# Shaping an antibody against an Alicyclobacillus thioesterase domain

The starting design is an antibody Fv that rests its heavy- and light-chain loops on the strands and loops of a thioesterase domain-containing protein from Alicyclobacillus. Every structure and binding outcome here is computed, and none is measured.

Target: MRFILQPLDQFLGFQYQRLSSARVLILLQLKPIHFNSVGVVHGGIISTMVDVAMSNLVEADENGVQRAVTTDLHTTFVTGATGEMLAAEASIVKQGRRLMYAECEVRNDQDQLVARSVGTFFMKQTE

Starting design: VH: EVQLVESGGGLVQPGGSLRLSCAASGFTIDKYVMNWVRQAPGKGLEWVSYIISGTNRKYYADSVKGRFTISRDNAKNSLYLQMNSLRAEDTAVYYCARNPNEYNGEEHGGHWGQGTLVTVSS VL: DIQLTQSPSSLSASVGDRVTITCQASQDILDALNWYQQKPGKAPKLLIYDADKLETGVPSRFSGSGSGTDFTFTISSLQPEDIATYYCQQNFDKSSWTFGGGTKVEIK

Predicted structure:
Amino acid sequence: MRFILQPLDQFLGFQYQRLSSARVLILLQLKPIHFNSVGVVHGGIISTMVDVAMSNLVEADENGVQRAVTTDLHTTFVTGATGEMLAAEASIVKQGRRLMYAECEVRNDQDQLVARSVGTFFMKQTE
Amino acid sequence: EVQLVESGGGLVQPGGSLRLSCAASGFTIDKYVMNWVRQAPGKGLEWVSYIISGTNRKYYADSVKGRFTISRDNAKNSLYLQMNSLRAEDTAVYYCARNPNEYNGEEHGGHWGQGTLVTVSS
Amino acid sequence: DIQLTQSPSSLSASVGDRVTITCQASQDILDALNWYQQKPGKAPKLLIYDADKLETGVPSRFSGSGSGTDFTFTISSLQPEDIATYYCQQNFDKSSWTFGGGTKVEIK
């Protein structure tokens, strides 16, 4: 299944794995640019990871353009993220014809839970 | 060429322990979902455990939770299954398997080893 | 746990026949269903993943279809080498994967 192609993901260093038709993993090797002034990963990076992970639960079109758009995203930051790598694992909770409900967990390389998220996505028609 | 070779099977008494190994070649084991699947004599397939790349998240069938531990050693390119508190119903051929995977848009096929027999008997 | 019910449990068919095996999930699993072939005395081999995607090197006479709860595996023209037991398997649930009971296919 095709992943969404967008420059921000490449700039941030995201790597994609599709674990099944209902599960996506986004991996990020942490670099100094990802950290905030207090020495933990910037919340905006984590929010981008969960949005990208859940958005990729829906296969992109032939040009790598997303077929669903985020209508809401709620992220709970559990622990300040540190370590060498983050992994965001997204899963489909419910797939309707026009709406998808998804969840995502973010963990570091020590399997520590960093964030949990839920989101709702609206299925676009490609035109 | 992708290969998976299981070893470490044998005869063990109930309550005993055994460690299975799976040596991988032709690919890098830490980029794939890796599985243990078992098959009791004359029976169907039963998933036992898997481990995913990245954070090494591990999942277990209810029948083995708390008794079995999956692990991998990236330096040896090998997968392991530590089996403790063995029971007669654990008697099976144990297969090591690589799931099909998409990594950054490239698809990689699944593959199974030939299996190793574990017999739990008095 | 997500249960998978395969039908039939066994079948006999002639070379050249179309063979159909069904797998029904106890809940909606989208497309997260795989099909495996196991020949007597051999390790299982993946044929179909994500309901309808043919694994590399698998002959085109094998196909899969369906989504949600009802899935079908088809051999368009049965060959002597297709004598095997076929299993469906779901990987929708991240914490508990399950196999169907299997379907033994024999040649008349």

Residues are numbered sequentially along each chain, without an antibody numbering scheme. The heavy-chain CDR-H3 loop runs beside target Y16 to R18, CDR-H2 reaches Q17, R23 and D111, and the light chain covers target S21 to R23 and I92. Each trial modifies the parent sequence, the best design so far.

1. Q: Heavy-chain T55 grazes target M85, A87 and N108, while heavy-chain Y103 hydrogen-bonds to target Q15 and leans on Q17. Is the predicted effect of T55S with Y103I on affinity positive, negative or null?

A: Positive, and both carry forward. I103 still leans on target Q17, S55 makes only light contact, and heavy-chain N101 gains a hydrogen bond to Q17. The tyrosine's hydrogen bond appears dispensable.

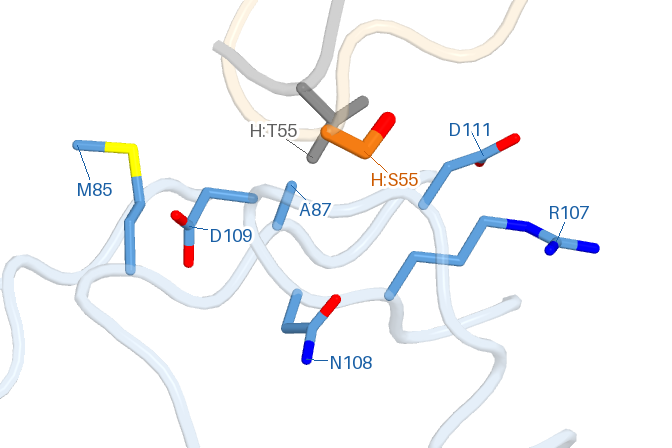
Heavy-chain T55S near target M85, A87 and N108, with the old side chain gray, the new one orange and target residues blue. In every panel, a dashed line is a polar contact in that particular model; only those that persist from model to model count as bonds in the text.

2. Q: Heavy-chain I52 brushes target R23 and E89, light-chain L30 rests on target I92 and Q95, and light-chain W97 skims R23. What consequence do I52R, L30I and W97Y have for modelled binding?

A: It becomes stronger, and all three join the parent sequence. R52 lies against target L19 and L25 and forms a salt bridge with E89, I30 retains I92, and Y97 hydrogen-bonds to R23. Arginine's long stem and charged tip plausibly suit an acid beside leucines, though its share is not isolated.

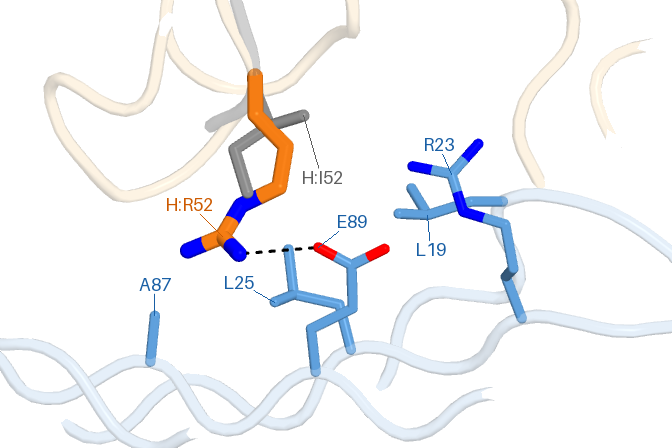
Heavy-chain I52R among target L19, L25 and E89.

3. Q: Heavy-chain R52 pairs with target E89, heavy-chain E102 pairs with target R18 and touches M1 and F3, and light-chain A32 bonds through its backbone to target S21. How do R52I, E102R and A32R affect the computed favourability of binding?

A: It falls sharply, so the parent sequence stays. No reliable pose emerges, leaving lost charge pairing and crowding at position 32 as guesses.

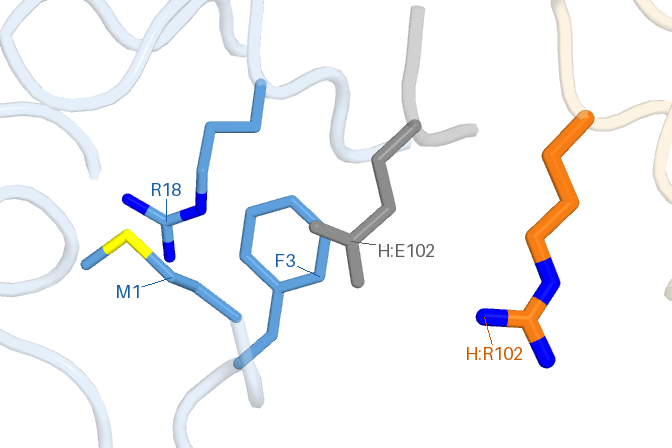
Heavy-chain E102R, overlaid on the parent's pose, near target M1, F3 and R18.

4. Q: Heavy-chain N104 touches target Q15 and hydrogen-bonds to the Y16 backbone, and light-chain K94 lies along target R23 and pairs with E105. True or false: N104I with K94E changes predicted binding very little.

A: False; it deteriorates greatly, and both are dropped. I104 keeps the backbone-to-backbone bond and meets target F3 and L5. E94 gives up the salt bridge and sits near target E89, where like charges probably repel.

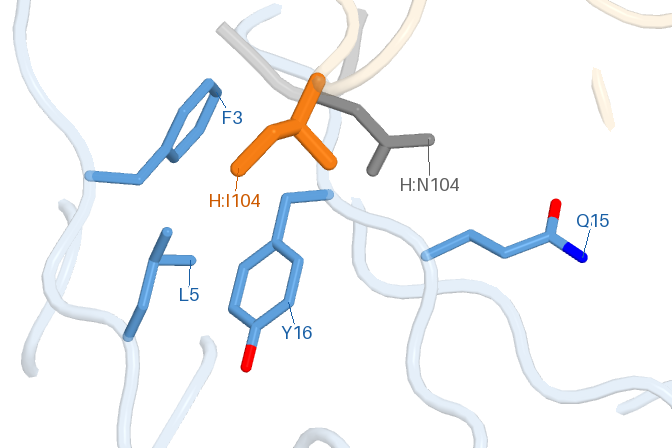
Heavy-chain N104I beside target F3, L5 and Y16.

5. Q: Light-chain A32 makes a backbone hydrogen bond to target S21, and light-chain F92 covers target A22. How is the A32P, F92V variant expected to bind compared with the parent sequence?

A: Far more weakly, so it is set aside. P32 touches target S20, V92 has no lasting contact, and CDR-H2 contacts shift. Proline cannot donate a backbone hydrogen bond and valine has less reach, so either could contribute.

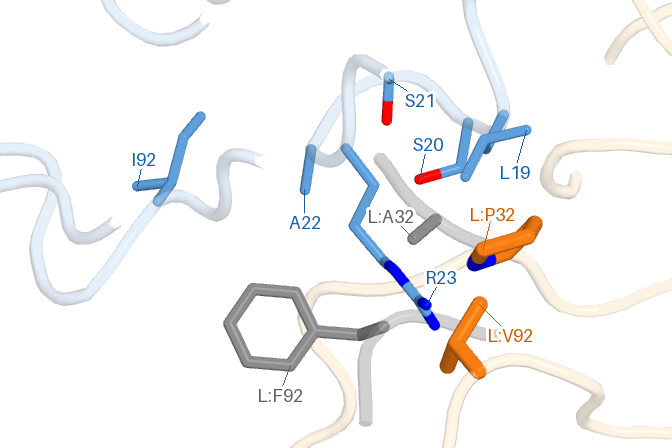
Light-chain A32P and F92V by target S20, S21 and A22.

6. Q: Heavy-chain K31 and light-chain N91 make backbone hydrogen bonds to target Q17 and R23, respectively. Is the predicted effect of K31T with N91H positive, negative or null?

A: Negative, and neither is kept. T31 preserves its bond, but H91 loses its own and only grazes target L19 and S20. Heavy-chain Y50 and S53 also lose hydrogen bonds, suggesting that the ring disturbs the fit.

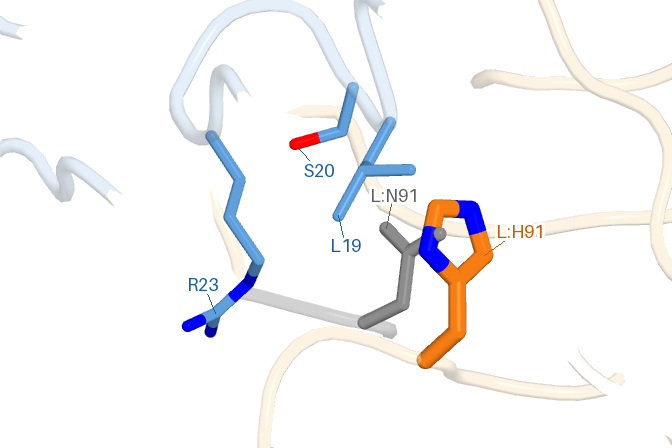
Light-chain N91H near target L19, S20 and R23.

7. Q: Light-chain D50 hydrogen-bonds to the backbone of target S21, and light-chain N91 bonds to target R23. What do D50T and N91Y do to modelled binding?

A: It becomes weaker, and the parent sequence stands. T50 loses steady contact. Y91 keeps the bond and presses on target S20, while light-chain I30 and F92 lose their packing. Again, a ring here may be too bulky.

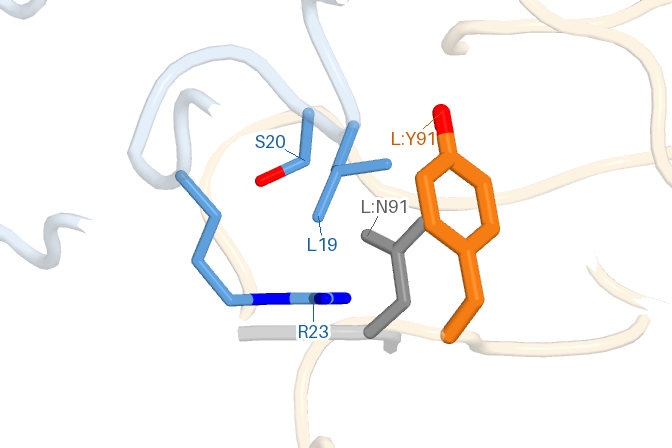
Light-chain N91Y near target L19, S20 and R23.

8. Q: Heavy-chain N101 hydrogen-bonds to target Q17, and heavy-chain E102 touches target M1 and F3 and forms a salt bridge with R18. How do N101Q and E102G affect the computed favourability of binding?

A: It goes up, and both enter the parent sequence. Q101 and G102 merely skim the strand around target Q17. The contacts do not explain this gain, but the salt bridge looks unnecessary.

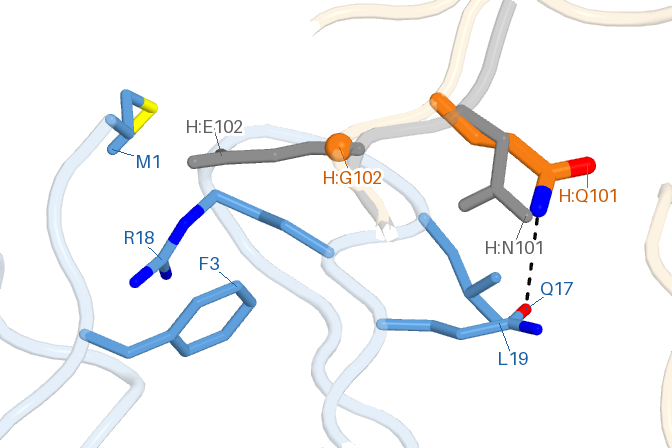
Heavy-chain E102G and N101Q beside target F3, Q17 and R18.

9. Q: Heavy-chain Q101 brushes target Q17 to L19, and heavy-chain I103 rests on Q17. True or false: Q101L with I103L changes predicted binding very little.

A: True, so the parent sequence is retained. L101 lies against target R18 and makes a backbone bond to Q17, while L103 shifts to Q15 and L27. This stretch seems to accept several arrangements.

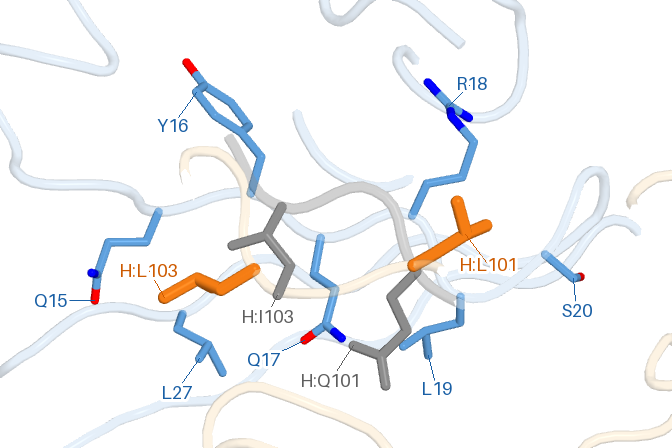
Heavy-chain Q101L and I103L along target Q15, Q17, R18 and L27.

10. Q: Heavy-chain S53 hydrogen-bonds to target Q17, and heavy-chain N104 pairs backbones with target Y16. How is the S53D, N104V variant expected to bind compared with the parent sequence?

A: Much more weakly, and it is discarded. Both bonds persist and V104 adds packing on target F3 and Y16, although light-chain D50 loses its bond to S21. The cause is unclear, but this echoes trial 4: a branched hydrophobic residue at 104 may be unsuitable.

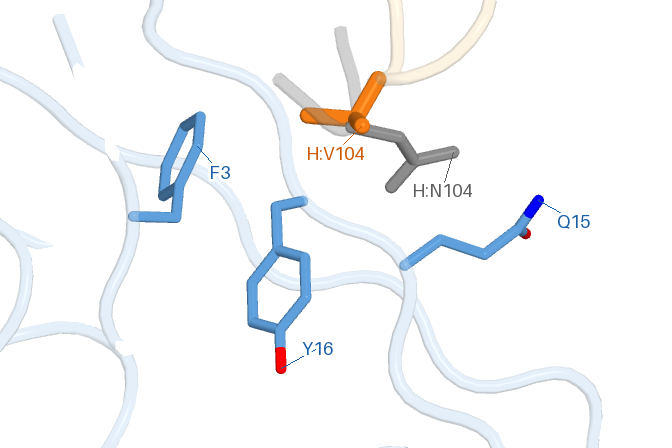
Heavy-chain N104V beside target F3, Q15 and Y16.

11. Q: Heavy-chain K31 just reaches target Q17, and heavy-chain R52 contacts target L25 and E89. Is the predicted effect of K31D with R52S positive, negative or null?

A: Negative, so neither carries forward. D31 makes a backbone bond to target Q17, but S52 has no stable contact. Losing the arginine's packing and salt bridge is the likely cost.

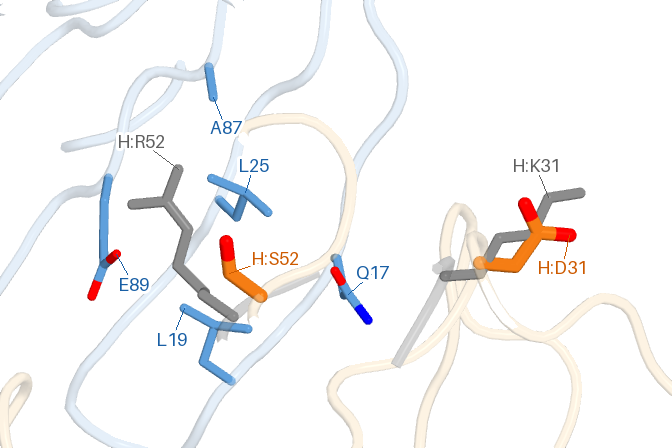
Heavy-chain R52S and K31D near target Q17, L25 and E89.

12. Q: Heavy-chain G102 skims target Y16 and Q17, and light-chain A32 bonds to target S21. What consequence do G102N and A32V have for modelled binding?

A: Essentially none, and the parent sequence stays. N102 restores contacts with target M1, F3 and R18, while V32 trades its bond for packing on S20 and A22. Light-chain Y97 loses its bond to R23, so gains and losses may cancel.

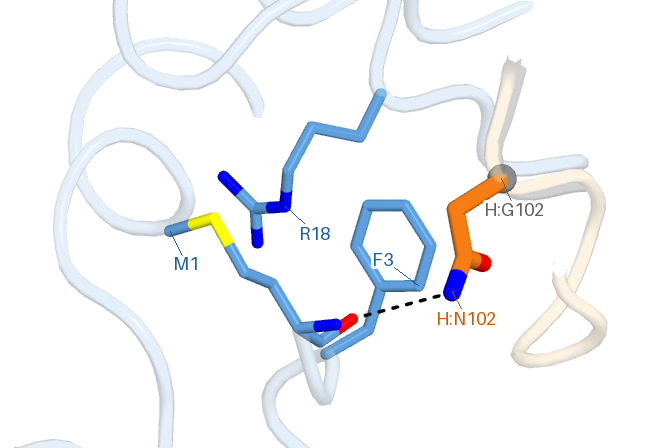
Heavy-chain G102N near target M1, F3 and R18.

13. Q: Heavy-chain G54 grazes target L27 and M85, and heavy-chain E107 has no steady target contact. How do G54E and E107S affect the computed favourability of binding?

A: It goes down, and both are dropped. E54 lies against target L27, and S107 stays unengaged. A charge beside hydrophobic residues, or the loss of glycine's flexibility, may be costly.

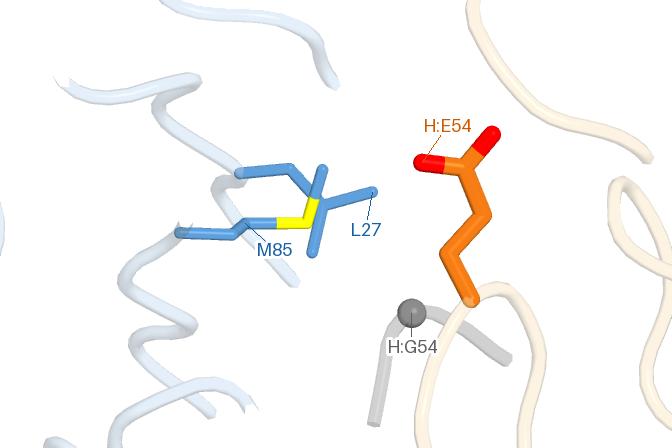
Heavy-chain G54E next to target L27 and M85.

14. Q: Heavy-chain P100 has no lasting target contact, and light-chain Y97 hydrogen-bonds to target R23. True or false: P100V with Y97F changes predicted binding very little.

A: True, and the parent sequence remains. V100 stays unengaged and F97 only brushes target R23, while light-chain F92 gains a backbone bond to it. The tyrosine hydroxyl appears optional.

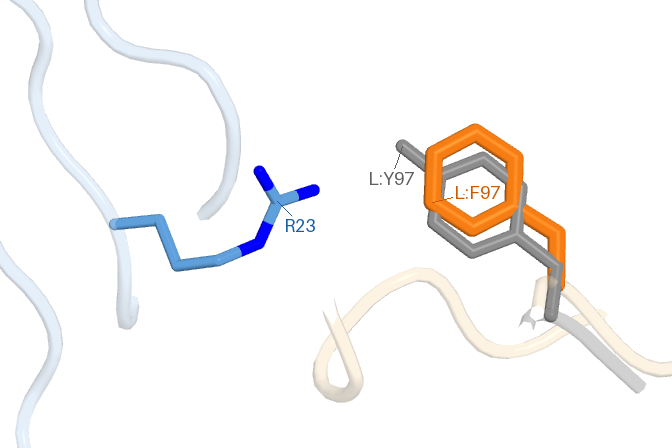
Light-chain Y97F beside target R23.

The best design comes from trial 8, with a confidently modelled interface and far better predicted binding than the start. It carries heavy-chain I52R, T55S, N101Q, E102G and Y103I, plus light-chain L30I and W97Y.

Final design: VH: EVQLVESGGGLVQPGGSLRLSCAASGFTIDKYVMNWVRQAPGKGLEWVSYIRSGSNRKYYADSVKGRFTISRDNAKNSLYLQMNSLRAEDTAVYYCARNPQGINGEEHGGHWGQGTLVTVSS VL: DIQLTQSPSSLSASVGDRVTITCQASQDIIDALNWYQQKPGKAPKLLIYDADKLETGVPSRFSGSGSGTDFTFTISSLQPEDIATYYCQQNFDKSSYTFGGGTKVEIK

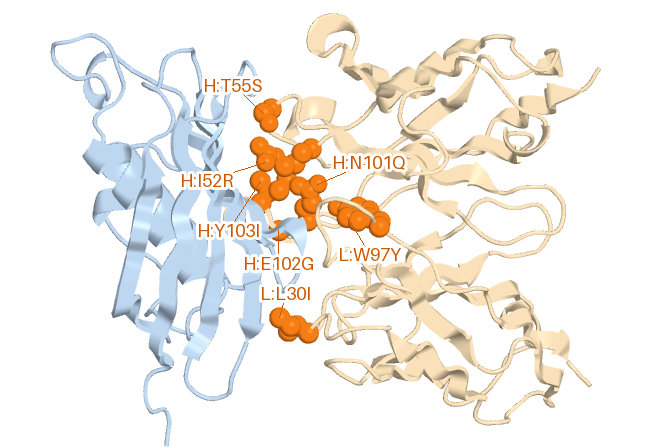
The final complex, with the target pale blue, the binder pale orange and changed side chains as orange spheres.

What does this target want? Since the changes came in groups, single-position lessons are inferences. The predictions favor a long, positive side chain at heavy-chain 52, spanning target L25 and E89, and lysine at light-chain 94, pairing with target E105. Heavy-chain R57 adds a salt bridge to target D111. Small polar residues suit heavy-chain 53 and 104, facing target Q17 and Y16, and light-chain 50 and 91, facing S21 and R23. Hydrophobic side chains suit heavy-chain 103 against target Q17, and light-chain 30 and 92 against I92 and A22.

Heavy-chain 100 to 102 allow some variety, and light-chain 97 accepts tyrosine or phenylalanine. The predictions favor avoiding acids at heavy-chain 53 and 54 and light-chain 94, branched hydrophobic residues at heavy-chain 104, rings at light-chain 91, and proline or arginine at light-chain 32.